Researcher: The residue that stands out at this site is a glutamate on a target loop, which a single nanobody arginine meets through both backbone and side chain. The target is a Type VII secretion system protein EssD-like domain-containing protein from Pseudomonadota, possibly just one domain of it.

Target sequence: MGLSDSGLHAKYRHNENGSLKSATAKIRTEDLGKGTSTNSSSRIFARNLGCEGDDAGHAIGNRLGGSGGKSNVFPQAPSVNRGEFRDFEGDVAESVKRGSNVIVRVVPQYDEGSTRPHSILYQARVDGSTESRIFLNPCSCNC

Starting nanobody: EVQLVESGGGVVQPGGSLRLSCVASRIISGKLVIAWYRQTPGNQRDWLATIDNDDKTYYADSVKGRFTVSRDNAKNTVYLQMNSLRPEDTALYYCRDLIDDYWGQGTLVTVSS

The two are predicted to dock like this:
Amino acid sequence: MGLSDSGLHAKYRHNENGSLKSATAKIRTEDLGKGTSTNSSSRIFARNLGCEGDDAGHAIGNRLGGSGGKSNVFPQAPSVNRGEFRDFEGDVAESVKRGSNVIVRVVPQYDEGSTRPHSILYQARVDGSTESRIFLNPCSCNC
Amino acid sequence: EVQLVESGGGVVQPGGSLRLSCVASRIISGKLVIAWYRQTPGNQRDWLATIDNDDKTYYADSVKGRFTVSRDNAKNTVYLQMNSLRPEDTALYYCRDLIDDYWGQGTLVTVSS
């Protein structure tokens, strides 16, 4: 894994069309709360890949140390960004606070050729035990 | 490496039903996260449904209420039950392992009168 602009040990892969393929990171206690907010560049990037009204959602959450830069964002429905996805990130953060060894992997899921994910696969490995979750990413515009 | 094999495709009249199977040919630890896709002629593959490793299910709006995904762990098999079939459901149907990104070879469903 390489370092992100927030110092996080993260690895990002992108599809040929520019969309995020996967984000993987080891989350350490010193990473908590050290993420960065999105900027105009990453918000434009996400808007161009997604739907009118989408957030530039962090793949690796801000509270987990995730960057707000283009490498770590995808077009995300605001309701998901502010709800279940955020809540799961909170659970991951609590595991890190307890001293667990935590690795996360976030894999947006696409119709073939699309740049906006219809759902997000989120894996959290906590002390060797892996949980996988699917978060829908509904689109209210002409997706 | 997991190999996935789809089966159960065939010809059916509008309003009919089919059940597709996706069999994993390799024993792995834990349950697979499997998605179903379909490809209509001249188009790319579109997502239909996903079953996660806790057997929770998720559906594209286009098939919600007509298609049901399920799992039989004893047989390493994931099913797609397709009801109230329409001619526009004619397509090549694929299953996909979302964790390791493997695709099956596809099974053809034709809905015609």
């Amino acid at each position: 894994m390489g370092l992100s602009d927030s110092g996080l040990h993260a690895k990002y892969r992108h599809n040929e069309n520019g969309s995020l393929k996967s984000a993987t990171a080891k989350i350490r206690t010193e990473d908590l709360g050290k993420g960065t907010s999105t900027n105009s560049s990453s918000r434009i990037f996400a808007r161009n890949l997604g739907c009118e009204g989408d957030d530039a959602g962090h793949a690796i959450g801000n509270r987990l140390g995730g960057s707000g830069g283009k490498s770590n964002v995808f077009p995300q429905a605001p309701s998901v960004n502010r709800g279940e996805f955020r809540d799961f990130e909170g659970d991951v953060a609590e595991s890190v606070k307890r001293g667990s060894n935590v690795i996360v992997r976030v894999v947006p899921q696409y119709d073939e050729g699309s740049t906006r994910p219809h759902s997000i696969l989120y894996q959290a490995r906590v002390d060797g035990s892996t949980e996988s979750r699917i978060f829908l990413n509904p689109c209210s515009c002409n997706c | 490496e997991v190999q996935l094999v789809e089966s159960g495709g065939g010809v059916v009249q509008p309003g009919g039903s089919l059940r597709l199977s996706c069999v994993a040919s390799r024993i792995i630890s834990g349950k697979l996260v499997i998605a179903w896709y379909r490809q209509t002629p001249g188009n790319q593959r579109d997502w239909l449904a996903t079953i996660d490793n806790d057997d929770k299910t998720y559906y594209a709006d286009s098939v919600k209420g007509r298609f049901t995904v399920s799992r039989d762990n004893a047989k390493n098999t994931v099913y797609l039950q397709m009801n109230s079939l329409r001619p526009e459901d004619t397509a090549l149907y694929y299953c996909r392992d979302l964790i390791d990104d493997y695709w099956g070879q596809g099974t053809l469903v034709t809905v015609s009168s």

How do they fit together?

Modeller: Every structure and outcome here is a computed prediction, and none comes from an assay. Numbering runs sequentially along each chain. That glutamate is the target's Glu112, held by the binder's framework Arg45 through hydrogen bonds and a salt bridge. The binder's Tyr37 and Trp47 hydrogen-bond to Tyr110 and Asp111 in the same loop, while CDR2 and CDR3 rest on the target's strands.

Researcher: What happens with Val33 to Thr in CDR1, Tyr58 to Asn in CDR2, and Leu98 to Met and Ile99 to Val in CDR3?

Modeller: A large predicted loss. Originally the binder's Val33 grazes the target's Ser132 and Ile134, Tyr58 lies against Ile134 and Leu136, Leu98 against Gln109, and Ile99 against Leu121 and Gln123. The variant has no reliable placement, and no single substitution can be blamed.

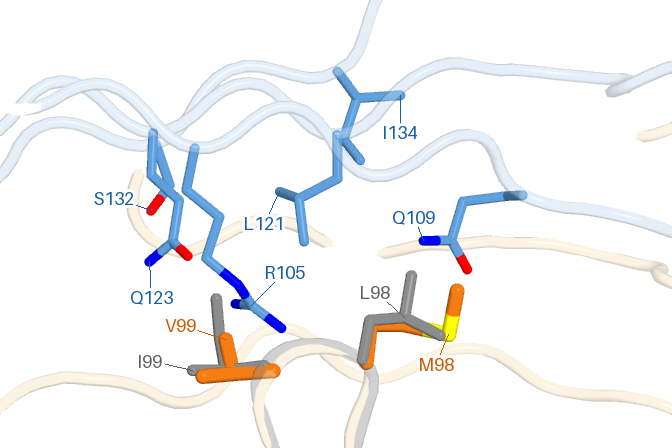
Ile99 to Val and Leu98 to Met, overlaid on the earlier pose near the target's Gln109, Leu121 and Gln123, with old side chains gray, new ones orange and target residues blue. In every panel, a dashed line is a polar contact in that particular model; the discussion ignores those that don't recur across predictions.

Researcher: And Leu98 to Glu alone?

Modeller: It is predicted to diminish binding sharply. Glutamate still meets the target's Gln109, but the pose shifts. A charge is probably costly so near the target's hydrophobic Leu121 and Ile134.

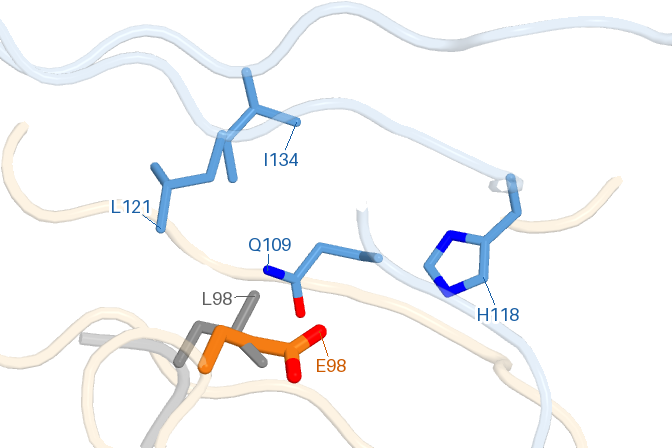
Leu98 to Glu, with the target's Gln109, His118, Leu121 and Ile134.

Researcher: What about Leu98 to Ile?

Modeller: That is predicted to boost binding, and the variant becomes the incumbent. Isoleucine keeps leucine's contact with the target's Gln109 and adds Leu121. The two side chains are the same size, so branching closer to the backbone presumably fits this surface better.

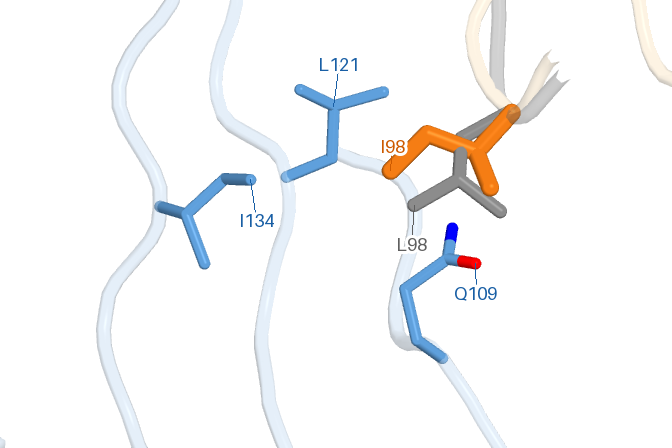
Leu98 to Ile, with the target's Gln109, Leu121 and Ile134.

Researcher: How does Ile28 to Gly, in CDR1, compare?

Modeller: It is predicted to be tolerated, ranking about level, so the incumbent stays. Neither residue has a lasting contact with the target, which may explain the indifference. Elsewhere, the binder's Thr50 loses its packing against the target's Ile134.

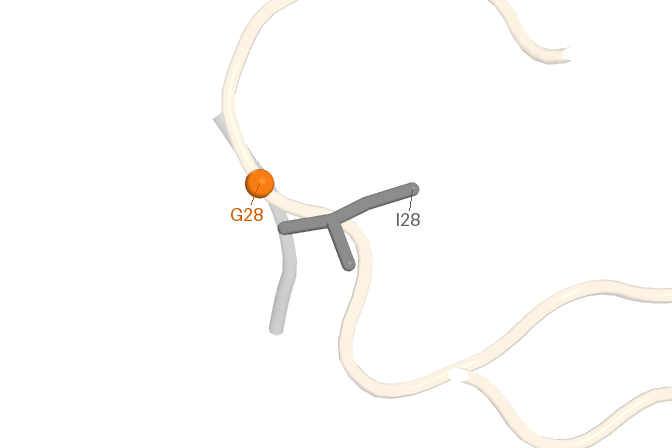
Ile28 to Gly, with no target residue near enough to draw.

Researcher: Suppose we combine Val33 to Tyr, Asp52 to Asn, Tyr58 to Arg and Ile99 to Val.

Modeller: The variant ranks far lower, and its position on the target is uncertain. In the incumbent, Val33 and CDR2's Asp52 brush the target's Ile134, Tyr58 covers Ile134 and Leu136, and Ile99 meets Leu121 and Gln123. Arginine may suit that hydrophobic patch poorly, but the four effects cannot be separated.

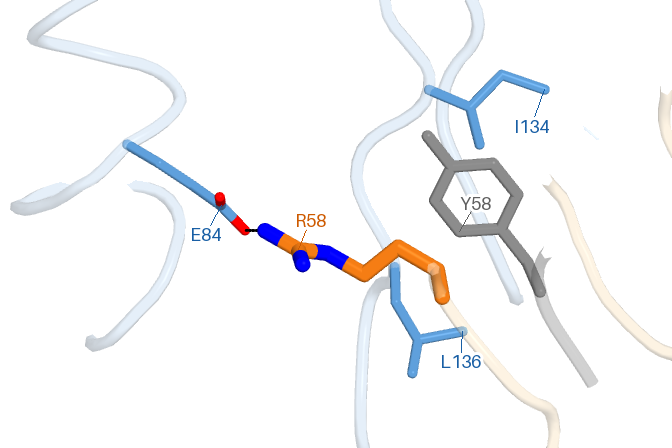
Tyr58 to Arg, with the target's Glu84, Ile134 and Leu136.

Researcher: What does Ile99 to Glu do?

Modeller: It is predicted to destabilize the complex. The backbone hydrogen bond to the target's Arg105 survives, while packing on Leu121 and Gln123 gives way to hydrogen bonds with Gln123 and Ser132. In this setting, those bonds apparently do not repay the lost packing and the cost of stripping water from a carboxylate.

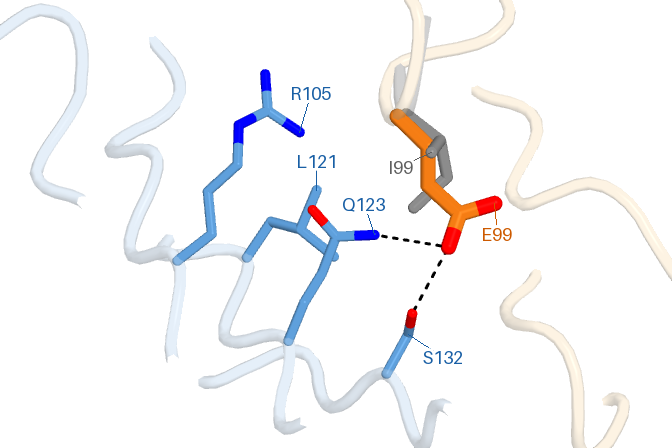
Ile99 to Glu, with the target's Arg105, Leu121, Gln123 and Ser132.

Researcher: And Ile99 to Met?

Modeller: This also ranks lower than the incumbent. Methionine keeps the backbone bond to the target's Arg105 but loses the packing on Leu121 and Gln123. A flexible, unbranched chain seems not to reproduce isoleucine's fit, despite being hydrophobic.

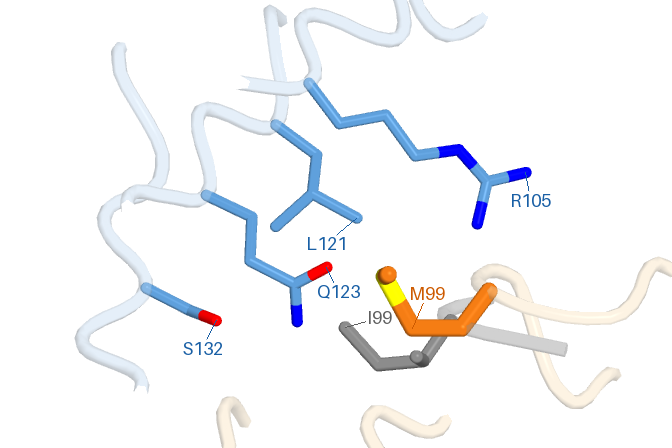
Ile99 to Met, with the target's Arg105, Leu121, Gln123 and Ser132.

Researcher: How does Ile98 to Lys fare?

Modeller: It is predicted to be severely damaging. Isoleucine rests on the target's Gln109 and Leu121, whereas lysine leaves no dependable pose. Taken with the glutamate variant, this suggests that the spot resists charge of either sign.

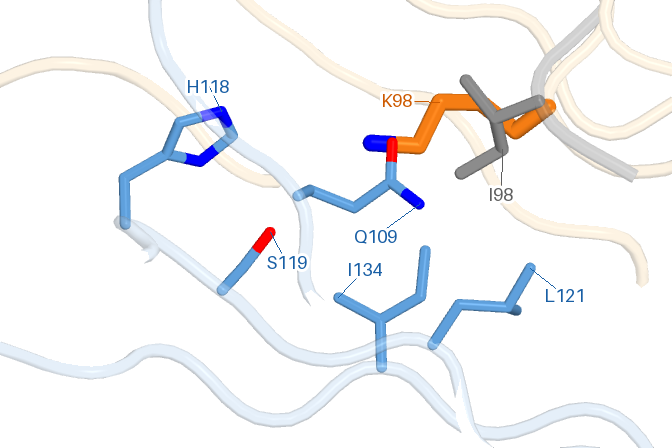
Ile98 to Lys, overlaid on the earlier pose near the target's Gln109, Leu121 and Ile134.

Researcher: What about Tyr58 to Lys?

Modeller: A steep predicted loss, again without a trustworthy binding arrangement. Tyrosine's ring lies across the target's Ile134 and Leu136. A slender, charged lysine is probably a poor cover for those two nonpolar side chains.

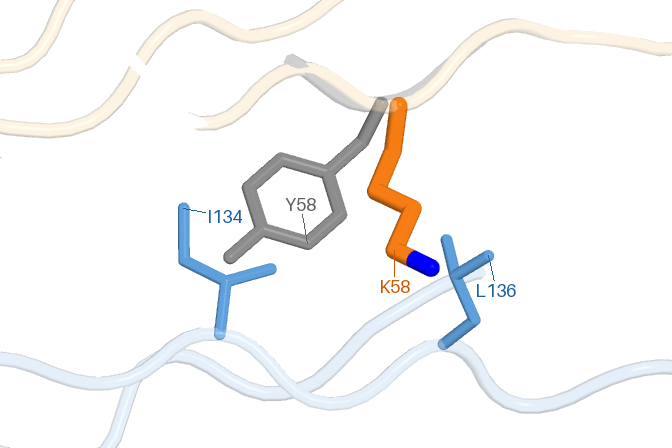
Tyr58 to Lys, overlaid on the earlier pose near the target's Ile134 and Leu136.

Researcher: What comes of Ile98 to Val?

Modeller: It is predicted to diminish binding greatly. One carbon shorter, valine only grazes the target's Gln109 and Leu121, and the binder's neighbouring Ile99 loses its packing on Gln123. Position 98 appears to need reach as well as branching.

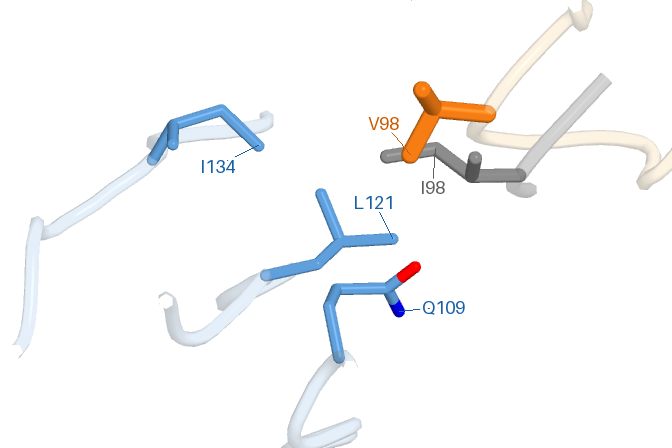
Ile98 to Val, with the target's Gln109, Leu121 and Ile134.

Researcher: Take Asn53 to Ser in CDR2, together with Tyr58 to Thr, Ile98 to Val and Ile99 to Thr.

Modeller: That variant ranks much lower and has no convincing pose. The binder's Asn53 only skims the target's Ser132, but the other three substitutions shrink side chains that pack against the strands. Valine at 98 is already a large predicted loss alone, and what the rest add is unknown.

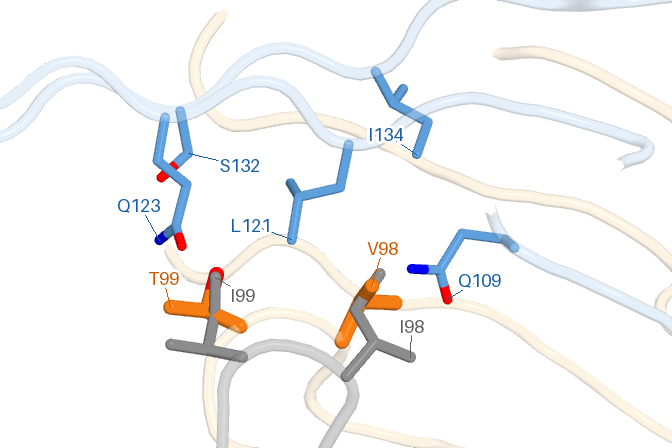
Ile99 to Thr and Ile98 to Val, with the target's Gln109, Leu121, Gln123, Ser132 and Ile134.

Researcher: And Val33 to Ile by itself?

Modeller: A predicted gain, making this the incumbent. Valine just brushes the target's Ile134, while isoleucine lightly touches Leu121 and Ser132 too. The extra carbon may fill a small gap, although these contacts are faint and the binder's Thr50 loses its packing on Ile134.

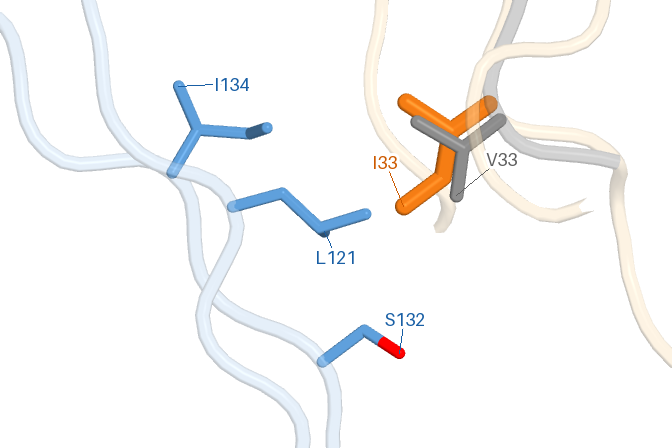
Val33 to Ile, with the target's Leu121, Ser132 and Ile134.

Researcher: What about Asn53 to Gly, Tyr58 to Arg, Arg96 to Gly and Ile98 to Tyr?

Modeller: Together they are predicted to destabilize the complex severely, leaving its geometry unresolved. They replace the Tyr58 and Ile98 side chains that pack on the strands, remove the one by which CDR3's Arg96 hydrogen-bonds to the target's Gln109, and drop Asn53's light touch on Ser132. Several could plausibly contribute.

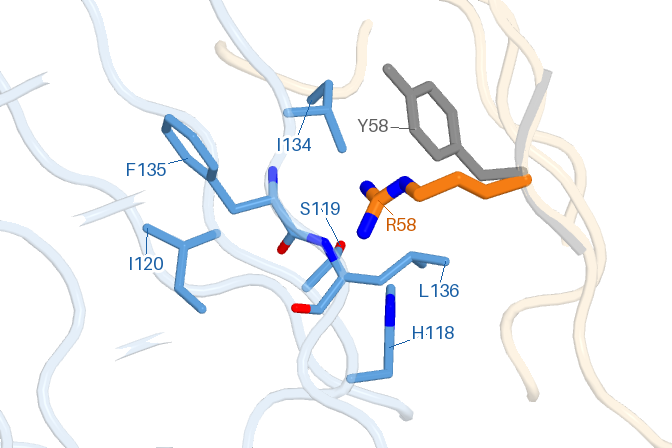
Tyr58 to Arg, overlaid on the earlier pose near the target's His118, Ile134 and Leu136.

Researcher: How about Gly30 to Arg and Lys31 to Val in CDR1, with Asp54 to Lys in CDR2 and Ile99 to Glu?

Modeller: The combination is predicted to be advantageous, and all four carry forward into the new incumbent. Positions 30 and 31 make no stable target contact before or after. Asp54 has none in the previous incumbent, though in the starting design it sits near the target's like-charged Glu131. Lys54 forms a salt bridge with that glutamate. Glu99 keeps the backbone bond to the target's Arg105 and trades packing on Leu121 and Gln123 for a hydrogen bond to Gln123. Since Glu99 alone is a predicted loss in an earlier background, the salt bridge is a plausible source of the gain, but no variant isolates it.

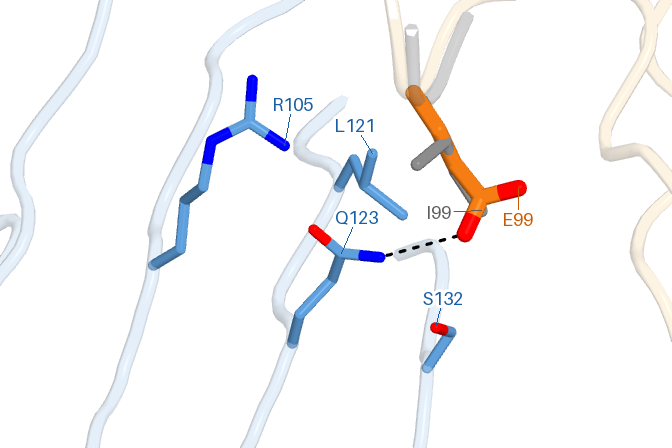
Ile99 to Glu, with the target's Arg105, Leu121, Gln123 and Ser132.

Researcher: And Tyr58 to Trp?

Modeller: It ranks far lower. Tryptophan still lies on the target's Ile134 and Leu136, and the binder's Glu99 gains a hydrogen bond to Ser132, but its Tyr37 loses the bond to the backbone of the target's Tyr110. The larger ring may nudge the framework out of register with the loop.

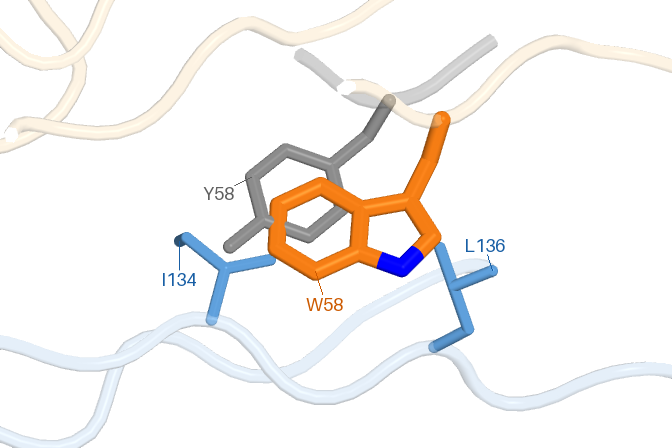
Tyr58 to Trp, with the target's Ile134 and Leu136.

Researcher: Which design comes out best overall?

Modeller: The incumbent carrying Gly30 to Arg, Lys31 to Val, Val33 to Ile, Asp54 to Lys, Leu98 to Ile and Ile99 to Glu. It ranks far higher than the start, and its interface is predicted with confidence.

Final nanobody: EVQLVESGGGVVQPGGSLRLSCVASRIISRVLIIAWYRQTPGNQRDWLATIDNKDKTYYADSVKGRFTVSRDNAKNTVYLQMNSLRPEDTALYYCRDIEDDYWGQGTLVTVSS

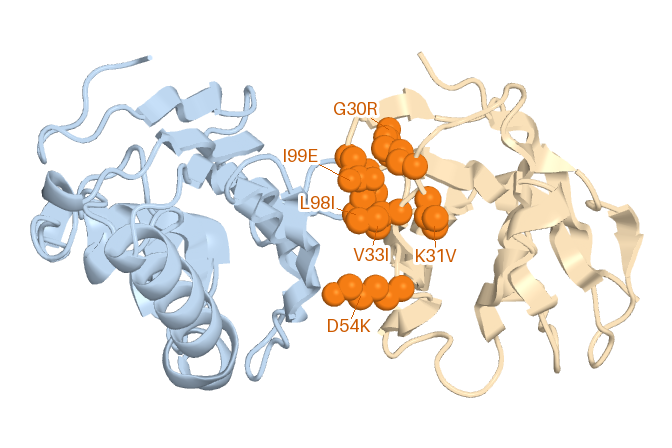
The whole final complex, with the target pale blue, the binder pale orange and side chains that differ from the start as orange spheres.

Researcher: So what does this target want from a binder?

Modeller: The predictions favor a framework that holds the target's Tyr110 to Glu112 loop through Tyr37, Gln44, Arg45 and Trp47, though those positions are never varied here. On the strands, they favor closely sized hydrophobic side chains: tyrosine at binder position 58 over the target's Ile134 and Leu136, isoleucine at 98 against Gln109 and Leu121, and isoleucine at 33 beside Ile134.

Position 99 supplies a backbone bond to the target's Arg105. Isoleucine there ranks higher than methionine or glutamate in single comparisons, so Glu99 has support only as part of a combination, as does Lys54 opposite the target's Glu131. The predictions argue against either charge or a shorter side chain at 98, and against lysine or the bulkier tryptophan at 58.